Researcher: The target is a bacterial ASCH domain-containing protein: MVAYNFKKQFVPLIEAGLKRQTIRAPRKRHTKPGEAIQLYTGMRTRACRKLVNPDPICISVEPLLMNDELGIKLDDRWLSQNALETLAVADGFSDWESCSRFFETVHGLPFQGVLIKWEPQEDNQ

The starting design is a 66-residue minibinder: QAFEDMDEAEQQRALDRLARRAAQGEGSREMIRVLISMLRQIREQGRSERLYAEALRLLLELLQQQ

Here is the predicted structure of the unmutated complex.
């Protein structure tokens, strides 16, 4: 089971079920469809807490390339301007410009990574 | 009238009223909670992406003031 940490700005959106995706840089192992994932804030600190219970299920992991001039490429396809704005909003930004600025600051552009999406599990009541 | 019972034009006007209050310096936890509820309803009802993005922008502005 893979865990992901989130900056404070995304926490209210994740807890409310309004953000159900994350864009991540490459690493040794990312989650895969069908696998439960753990979503945290404050990992490796005393403020560490889990954001979603029960653990949500990963539904997709797609290769992603982000470029400040061309936008976002998912798999082999560059997104239209409308799809780009929709993805930025889904990721917790007001628009593509804000999204690209965030990723430029944190990782630099161009950026290669993955888009991970999840769905909540219903409580086993 | 509950927000979920409003049509999209009415929901836009409700959001505009909150935006004006925020522009006047209001930024309470209650407003943040209301905006989150509004965002959920806008999404559940399949309203325009523009309405959702405007509500999200306001929420993000208020959260930055915390």
């Amino acid at each position: 089971m893979v865990a992901y940490n989130f900056k404070k700005q995304f926490v209210p959106l994740i807890e409310a079920g309004l953000k159900r995706q994350t864009i991540r840089a490459p690493r040794k192992r990312h989650t895969k469809p069908g696998e439960a994932i753990q979503l945290y804030t404050g990992m490796r600190t005393r403020a560490c807490r889990k954001l979603v219970n029960p653990d949500p299920i990963c539904i997709s992991v797609e290769p992603l390339l982000m470029n400040d001039e061309l936008g976002i490429k998912l798999d082999d396809r560059w997104l239209s301007q409308n799809a780009l704005e929709t993805l930025a909003v889904a990721d917790g930004f007001s628009d593509w410009e804000s999204c690209s600025r965030f990723f430029e600051t944190v990782h630099g552009l161009p950026f290669q990574g993955v888009l991970i999406k999840w769905e909540p599990q219903e409580d086993n009541q | 009238q509950a927000f979920e019972d409003m049509d999209e034009a009415e929901q836009q006007r409700a959001l505009d009223r909150l935006a004006r209050r925020a522009a006047q310096g209001e930024g309470s936890r209650e407003m943040i909670r209301v905006l989150i509820s509004m965002l959920r309803q806008i999404r559940e009802q399949g309203r325009s992406e523009r309405l959702y993005a405007e509500a999200l922008r306001l929420l993000l502005e208020l959260l930055q003031q915390q």

How does it sit on the target?

Modeller: Its second and third helices form the interface. From helix 2, L39, R40 and R43 gather around target L18, with R40 and R43 hydrogen-bonding to the target backbone at A16 and L18, respectively. From helix 3, Y52, L56, R57, L60 and L63 cover target P12, L13, L18, V89, F93 and S94, while binder E49 hydrogen-bonds to target T86. All structures and mutation effects here come from computational prediction, not measurement.

Researcher: What do I32V and L60I do in the first round?

Modeller: Together they are predicted to stabilize the complex. Binder position 32, in helix 2, has no lasting target contact either way. L60 rested against target F93, whereas I60 reaches target L13, V89, G92, F93 and S94. Binder I36 also gains target L18, R43 moves to target R20, and E49 loses its hydrogen bond. Isoleucine, branched nearer the backbone, may fit this largely nonpolar patch better, though neither mutation is isolated. Both enter the parent, the best design so far, against which the next round is judged.

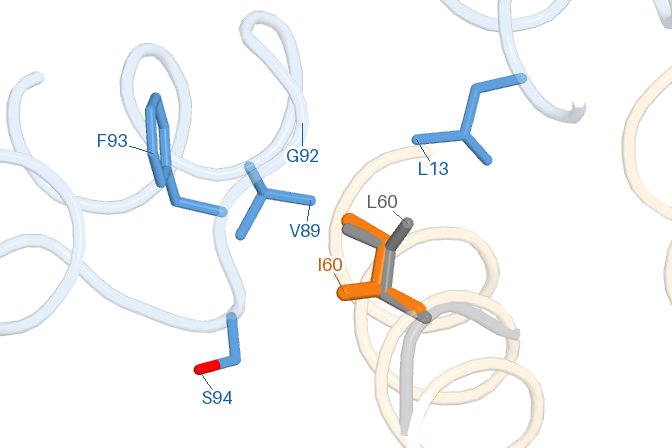
L60I beside target L13, V89, G92, F93 and S94, with the old side chain gray, the new one orange and target residues blue. Only one of the repeated predictions is pictured each time, with dashes for its possible hydrogen bonds; the description keeps to bonds found in a majority of the models.

Researcher: What about R43M with E61F?

Modeller: The pair is predicted to destabilize the complex strongly, so the parent stays. Binder R43 lay against target R20 despite their shared positive charge; methionine only grazes target L18. Binder position 61 skims target S94 either way, and I60 loses that residue. Reduced packing may outweigh any relief of repulsion, but either mutation could be responsible.

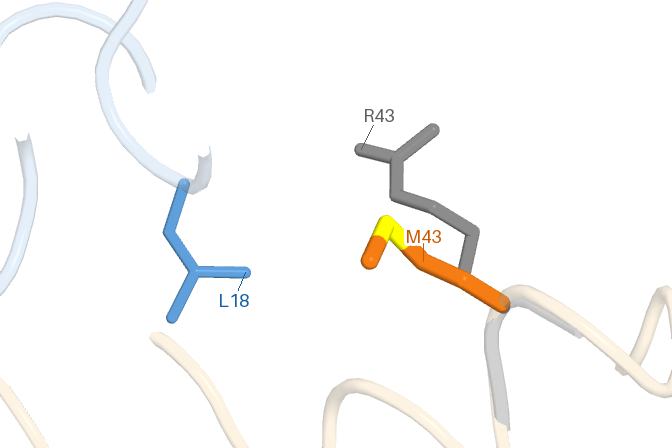
R43M beside target L18.

Researcher: And E44R, in helix 2?

Modeller: It is predicted to stabilize the complex and joins the parent. The charge reverses, but neither side chain keeps hold of the target, so the contacts don't explain the gain.

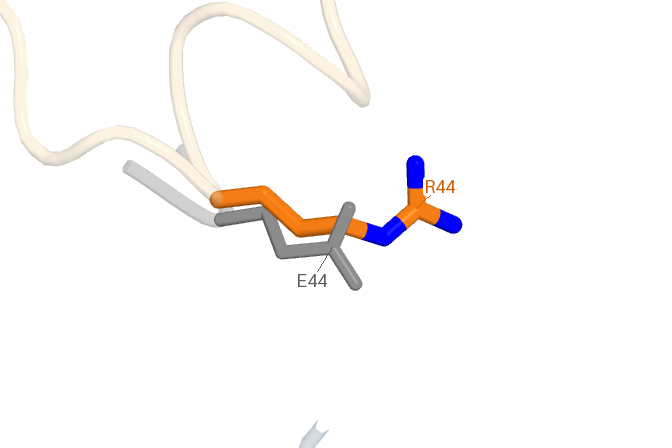
E44R, with no target residue close enough to show.

Researcher: Does E4K change anything?

Modeller: Predicted stability stays about level, and the mutation is left behind. This binder loop position makes no consistent target contact with either charge.

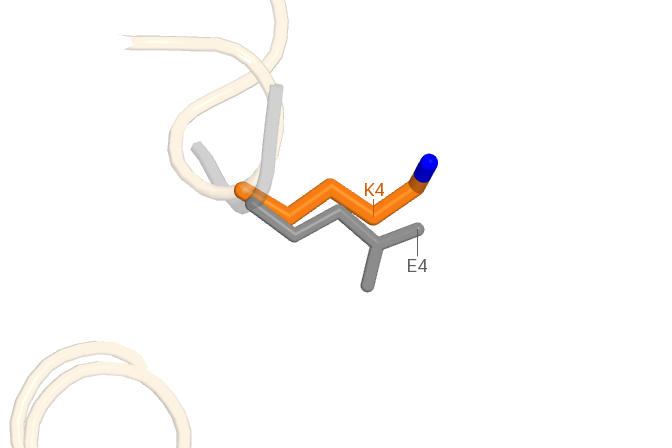
E4K, with no target residue nearby.

Researcher: How does Y52E fare?

Modeller: It is predicted to destabilize the complex severely. In the parent, Y52 hydrogen-bonds to the backbone of target L18. Glutamate is shorter, lacks the donor hydroxyl and finds no lasting partner, which plausibly explains the loss. Tyrosine stays.

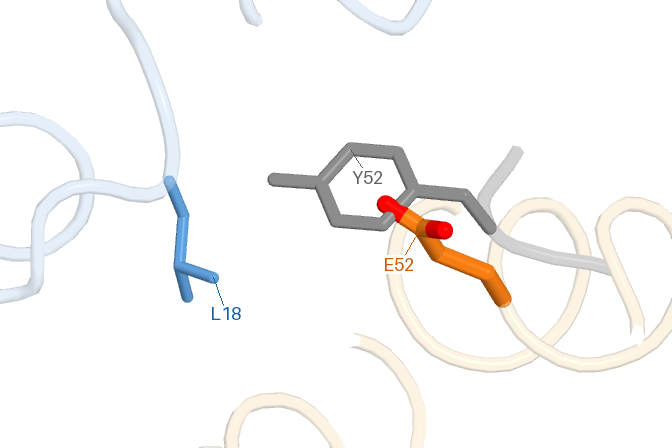
Y52E near target L18.

Researcher: And Y52G together with Q64N?

Modeller: A large destabilization is predicted, and neither is kept. Glycine also gives up the bond to target L18, while binder N64, in helix 3, merely brushes target S94. This fits a need for tyrosine, although glycine may also loosen the helix and Q64N could contribute.

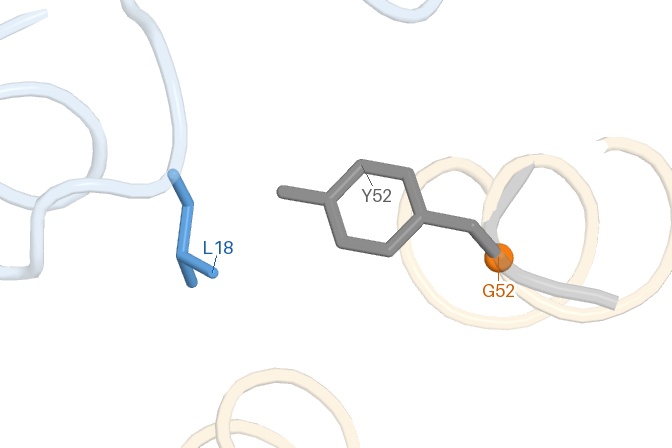
Y52G near target L18.

Researcher: What happens with R40F?

Modeller: Phenylalanine is predicted to destabilize the complex sharply, so arginine remains. The ring cannot replace arginine's hydrogen bond to the backbone of target A16 and hardly reaches that residue. Binder I36 and R43 lose packing too, suggesting that R40 helps seat helix 2.

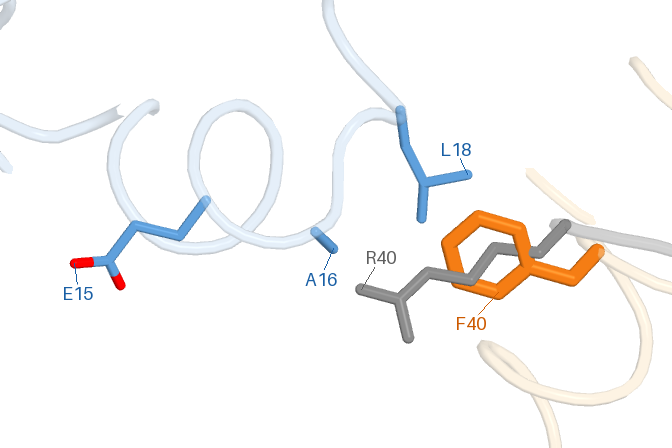
R40F beside target E15, A16 and L18.

Researcher: What does E49K do in helix 3?

Modeller: It is predicted to destabilize the complex greatly and is dropped. Neither the parent's glutamate nor the lysine holds a target contact, so direct contacts offer no explanation. A longer-range charge effect is possible.

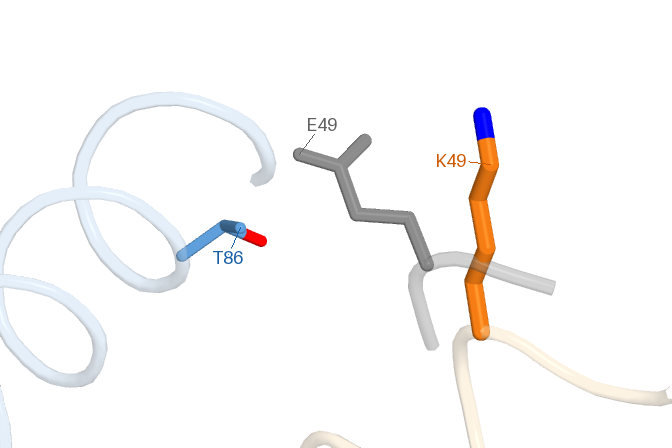
E49K near target T86.

Researcher: How about L39F with R43G?

Modeller: This round is predicted to destabilize the complex badly, leaving the parent unchanged. Binder L39 and R43 leaned on target L18 and R20, respectively, but the mutant cannot be placed reliably, so its contacts are unknown. A bulkier ring or a flexible glycine could each disturb helix 2.

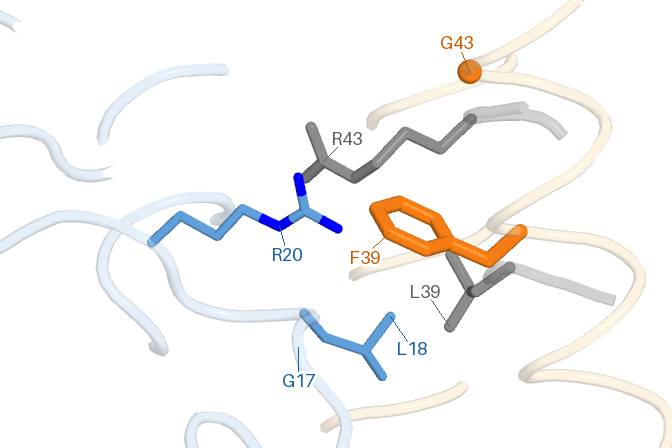
R43G and L39F with target G17, L18 and R20.

Researcher: And A53Q?

Modeller: The prediction is essentially unchanged, so alanine stays. From helix 3 it lightly touches target T86 and V89, while glutamine settles against T86. There seems to be room for a longer polar side chain, without a clear reward.

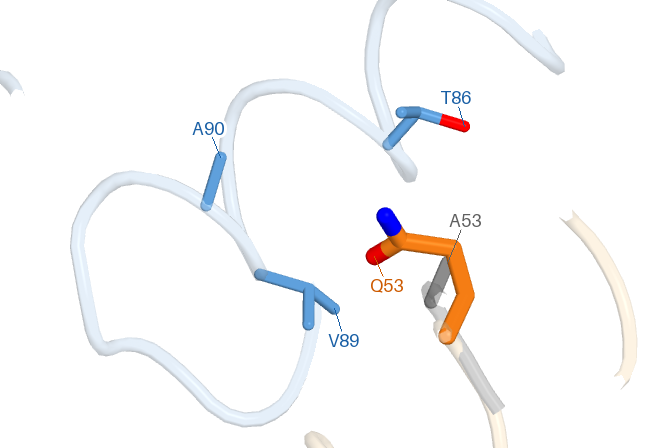
A53Q beside target T86, V89 and A90.

Researcher: What comes of R57M?

Modeller: Heavy destabilization is predicted, and it is discarded. Binder R57 lay across target V89 and S94; with methionine, no dependable arrangement emerges. Arginine's nonpolar stem and charged tip may suit that mixed surface.

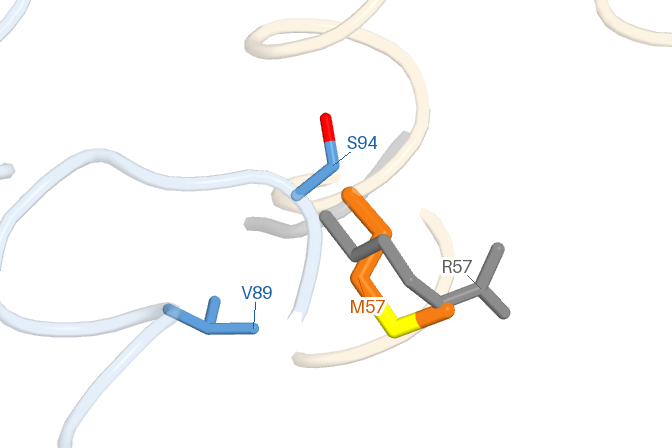
R57M with target V89 and S94.

Researcher: What if R40E and L63F come together?

Modeller: They are predicted to destabilize the complex strongly, and neither carries forward. Binder E40 loses the hydrogen bond to target A16, whereas F63 keeps leucine's contacts with target P12 and L13. Given R40F, losing arginine's donor group is the likelier cause, though the effects aren't separated.

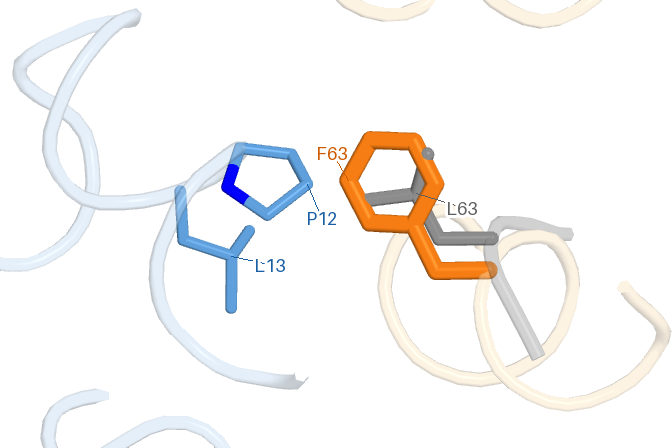
L63F beside target P12 and L13.

Researcher: And E49R?

Modeller: Like lysine, arginine is predicted to destabilize the complex greatly, again with no persistent target contact before or after. Glutamate stays. Two similar results suggest that positive charge, or losing negative charge, is costly here.

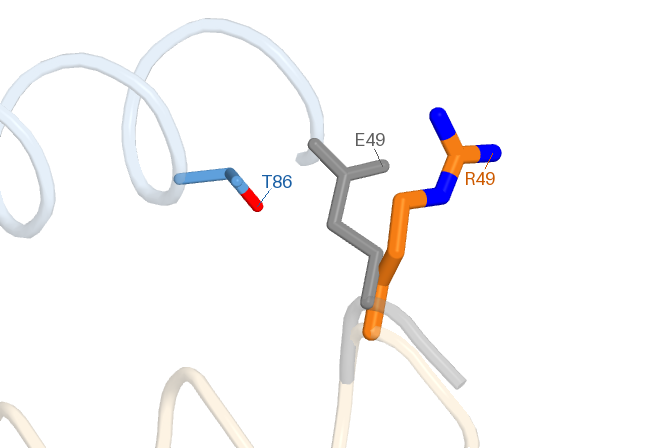
E49R near target T86.

Researcher: What does I60E do?

Modeller: It is predicted to destabilize the complex severely and is set aside. Glutamate hydrogen-bonds to the side chain and backbone of target S94 and still meets F93, but loses target L13, V89 and G92 as the binder shifts. The new bonds apparently cannot repay putting a charge on a mostly nonpolar patch.

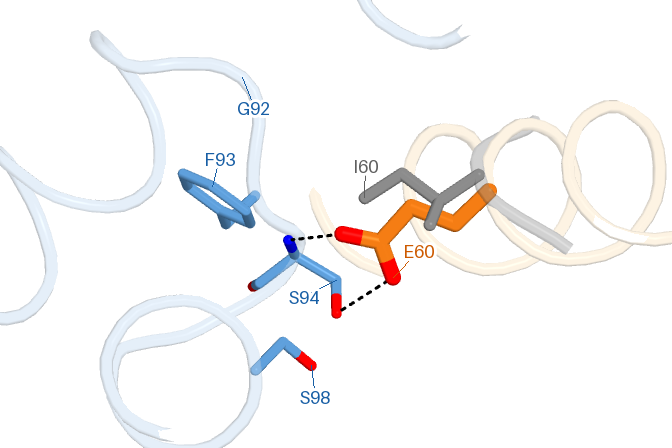
I60E with target G92, F93, S94 and S98.

Researcher: How do R43L and L63M compare with the parent?

Modeller: They leave predicted stability much the same and aren't adopted. Binder L43 removes the like-charge pairing but only skims target G17, L18 and R20. Binder M63 keeps target P12 and loses L13. Reduced repulsion and reduced packing may cancel.

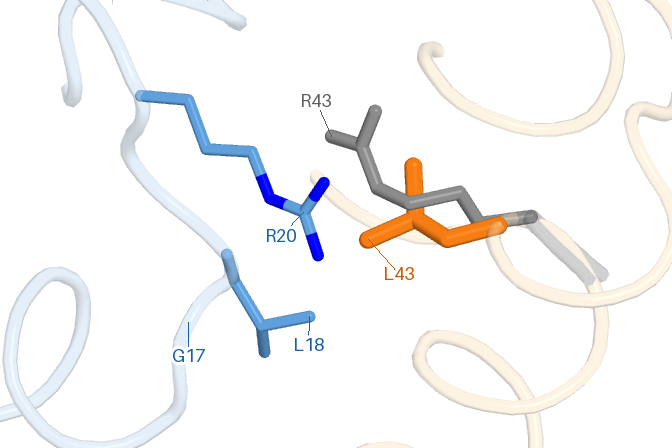
R43L beside target G17, L18 and R20.

Researcher: What about I60M?

Modeller: Methionine is predicted to destabilize the complex sharply, so isoleucine remains. Of isoleucine's partners, it keeps only target L13. Being hydrophobic seems insufficient here; the compact, branched shape probably matters.

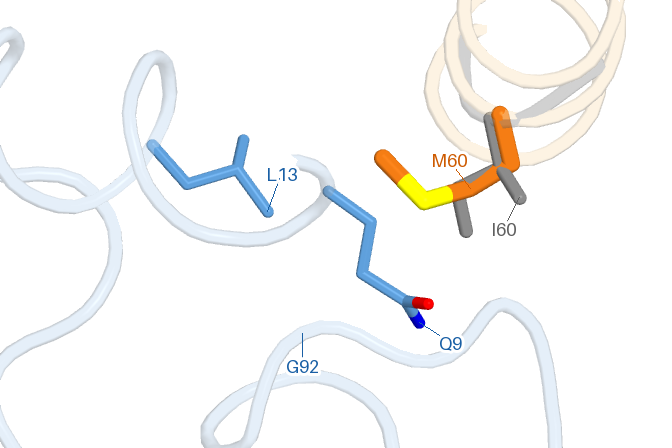
I60M with target Q9, L13 and G92.

Researcher: And R43H?

Modeller: Histidine is predicted to stabilize the complex and is kept. Like arginine it rests against target R20, but it also hydrogen-bonds to target R20 and E119. Usually neutral, and able to both donate and accept hydrogen bonds, it plausibly turns a repulsion into a polar bridge. Binder Y52 gains a bond to target R20 and A53 settles onto target T86 and V89, although I60 loses target V89 and L63 loses target L13.

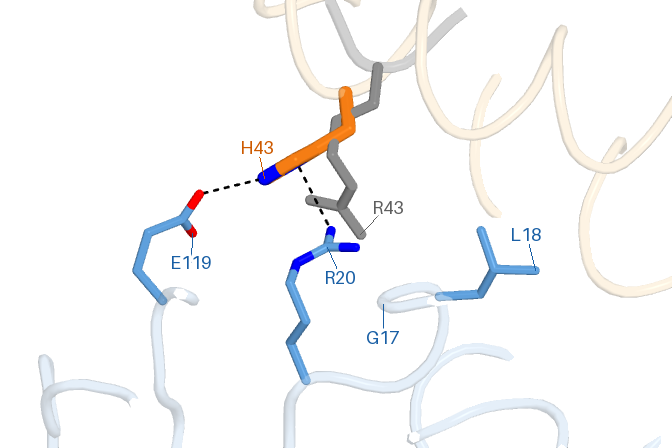
R43H with target G17, L18, R20 and E119.

Researcher: Which design is best overall?

Modeller: The one carrying I32V, R43H, E44R and L60I, predicted to form a far more stable complex than the start, with a confidently modelled interface: QAFEDMDEAEQQRALDRLARRAAQGEGSREMVRVLISMLRQIHRQGRSERLYAEALRLLIELLQQQ

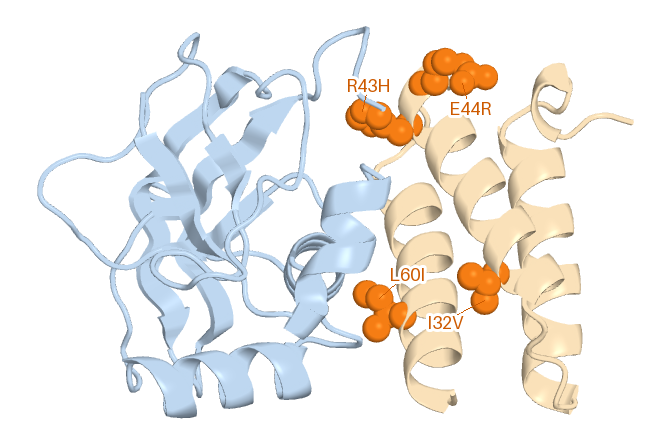
The final complex, with the target pale blue, the binder pale orange and side chains that differ from the start as orange spheres.

Researcher: So what does this target want from a binder?

Modeller: The predictions favor close nonpolar packing framed by hydrogen bonds. On helix 3, that means isoleucine at 60 against target L13, G92, F93 and S94, with binder A53, L56 and R57 around target V89. On helix 2, I36 and L39 cover target L18. The favored polar anchors are binder R40 to the target A16 backbone, Y52 to the target L18 backbone and R20, and H43 to target R20 and E119. Arginine is also preferred to glutamate at binder position 44, for unclear reasons.

In the binder, the predictions disfavor glutamate or methionine at 60, positive charge at 49, and the tested replacements of R40, Y52 and R57. Extra hydrogen bonds appear useful only when most of the surrounding packing survives.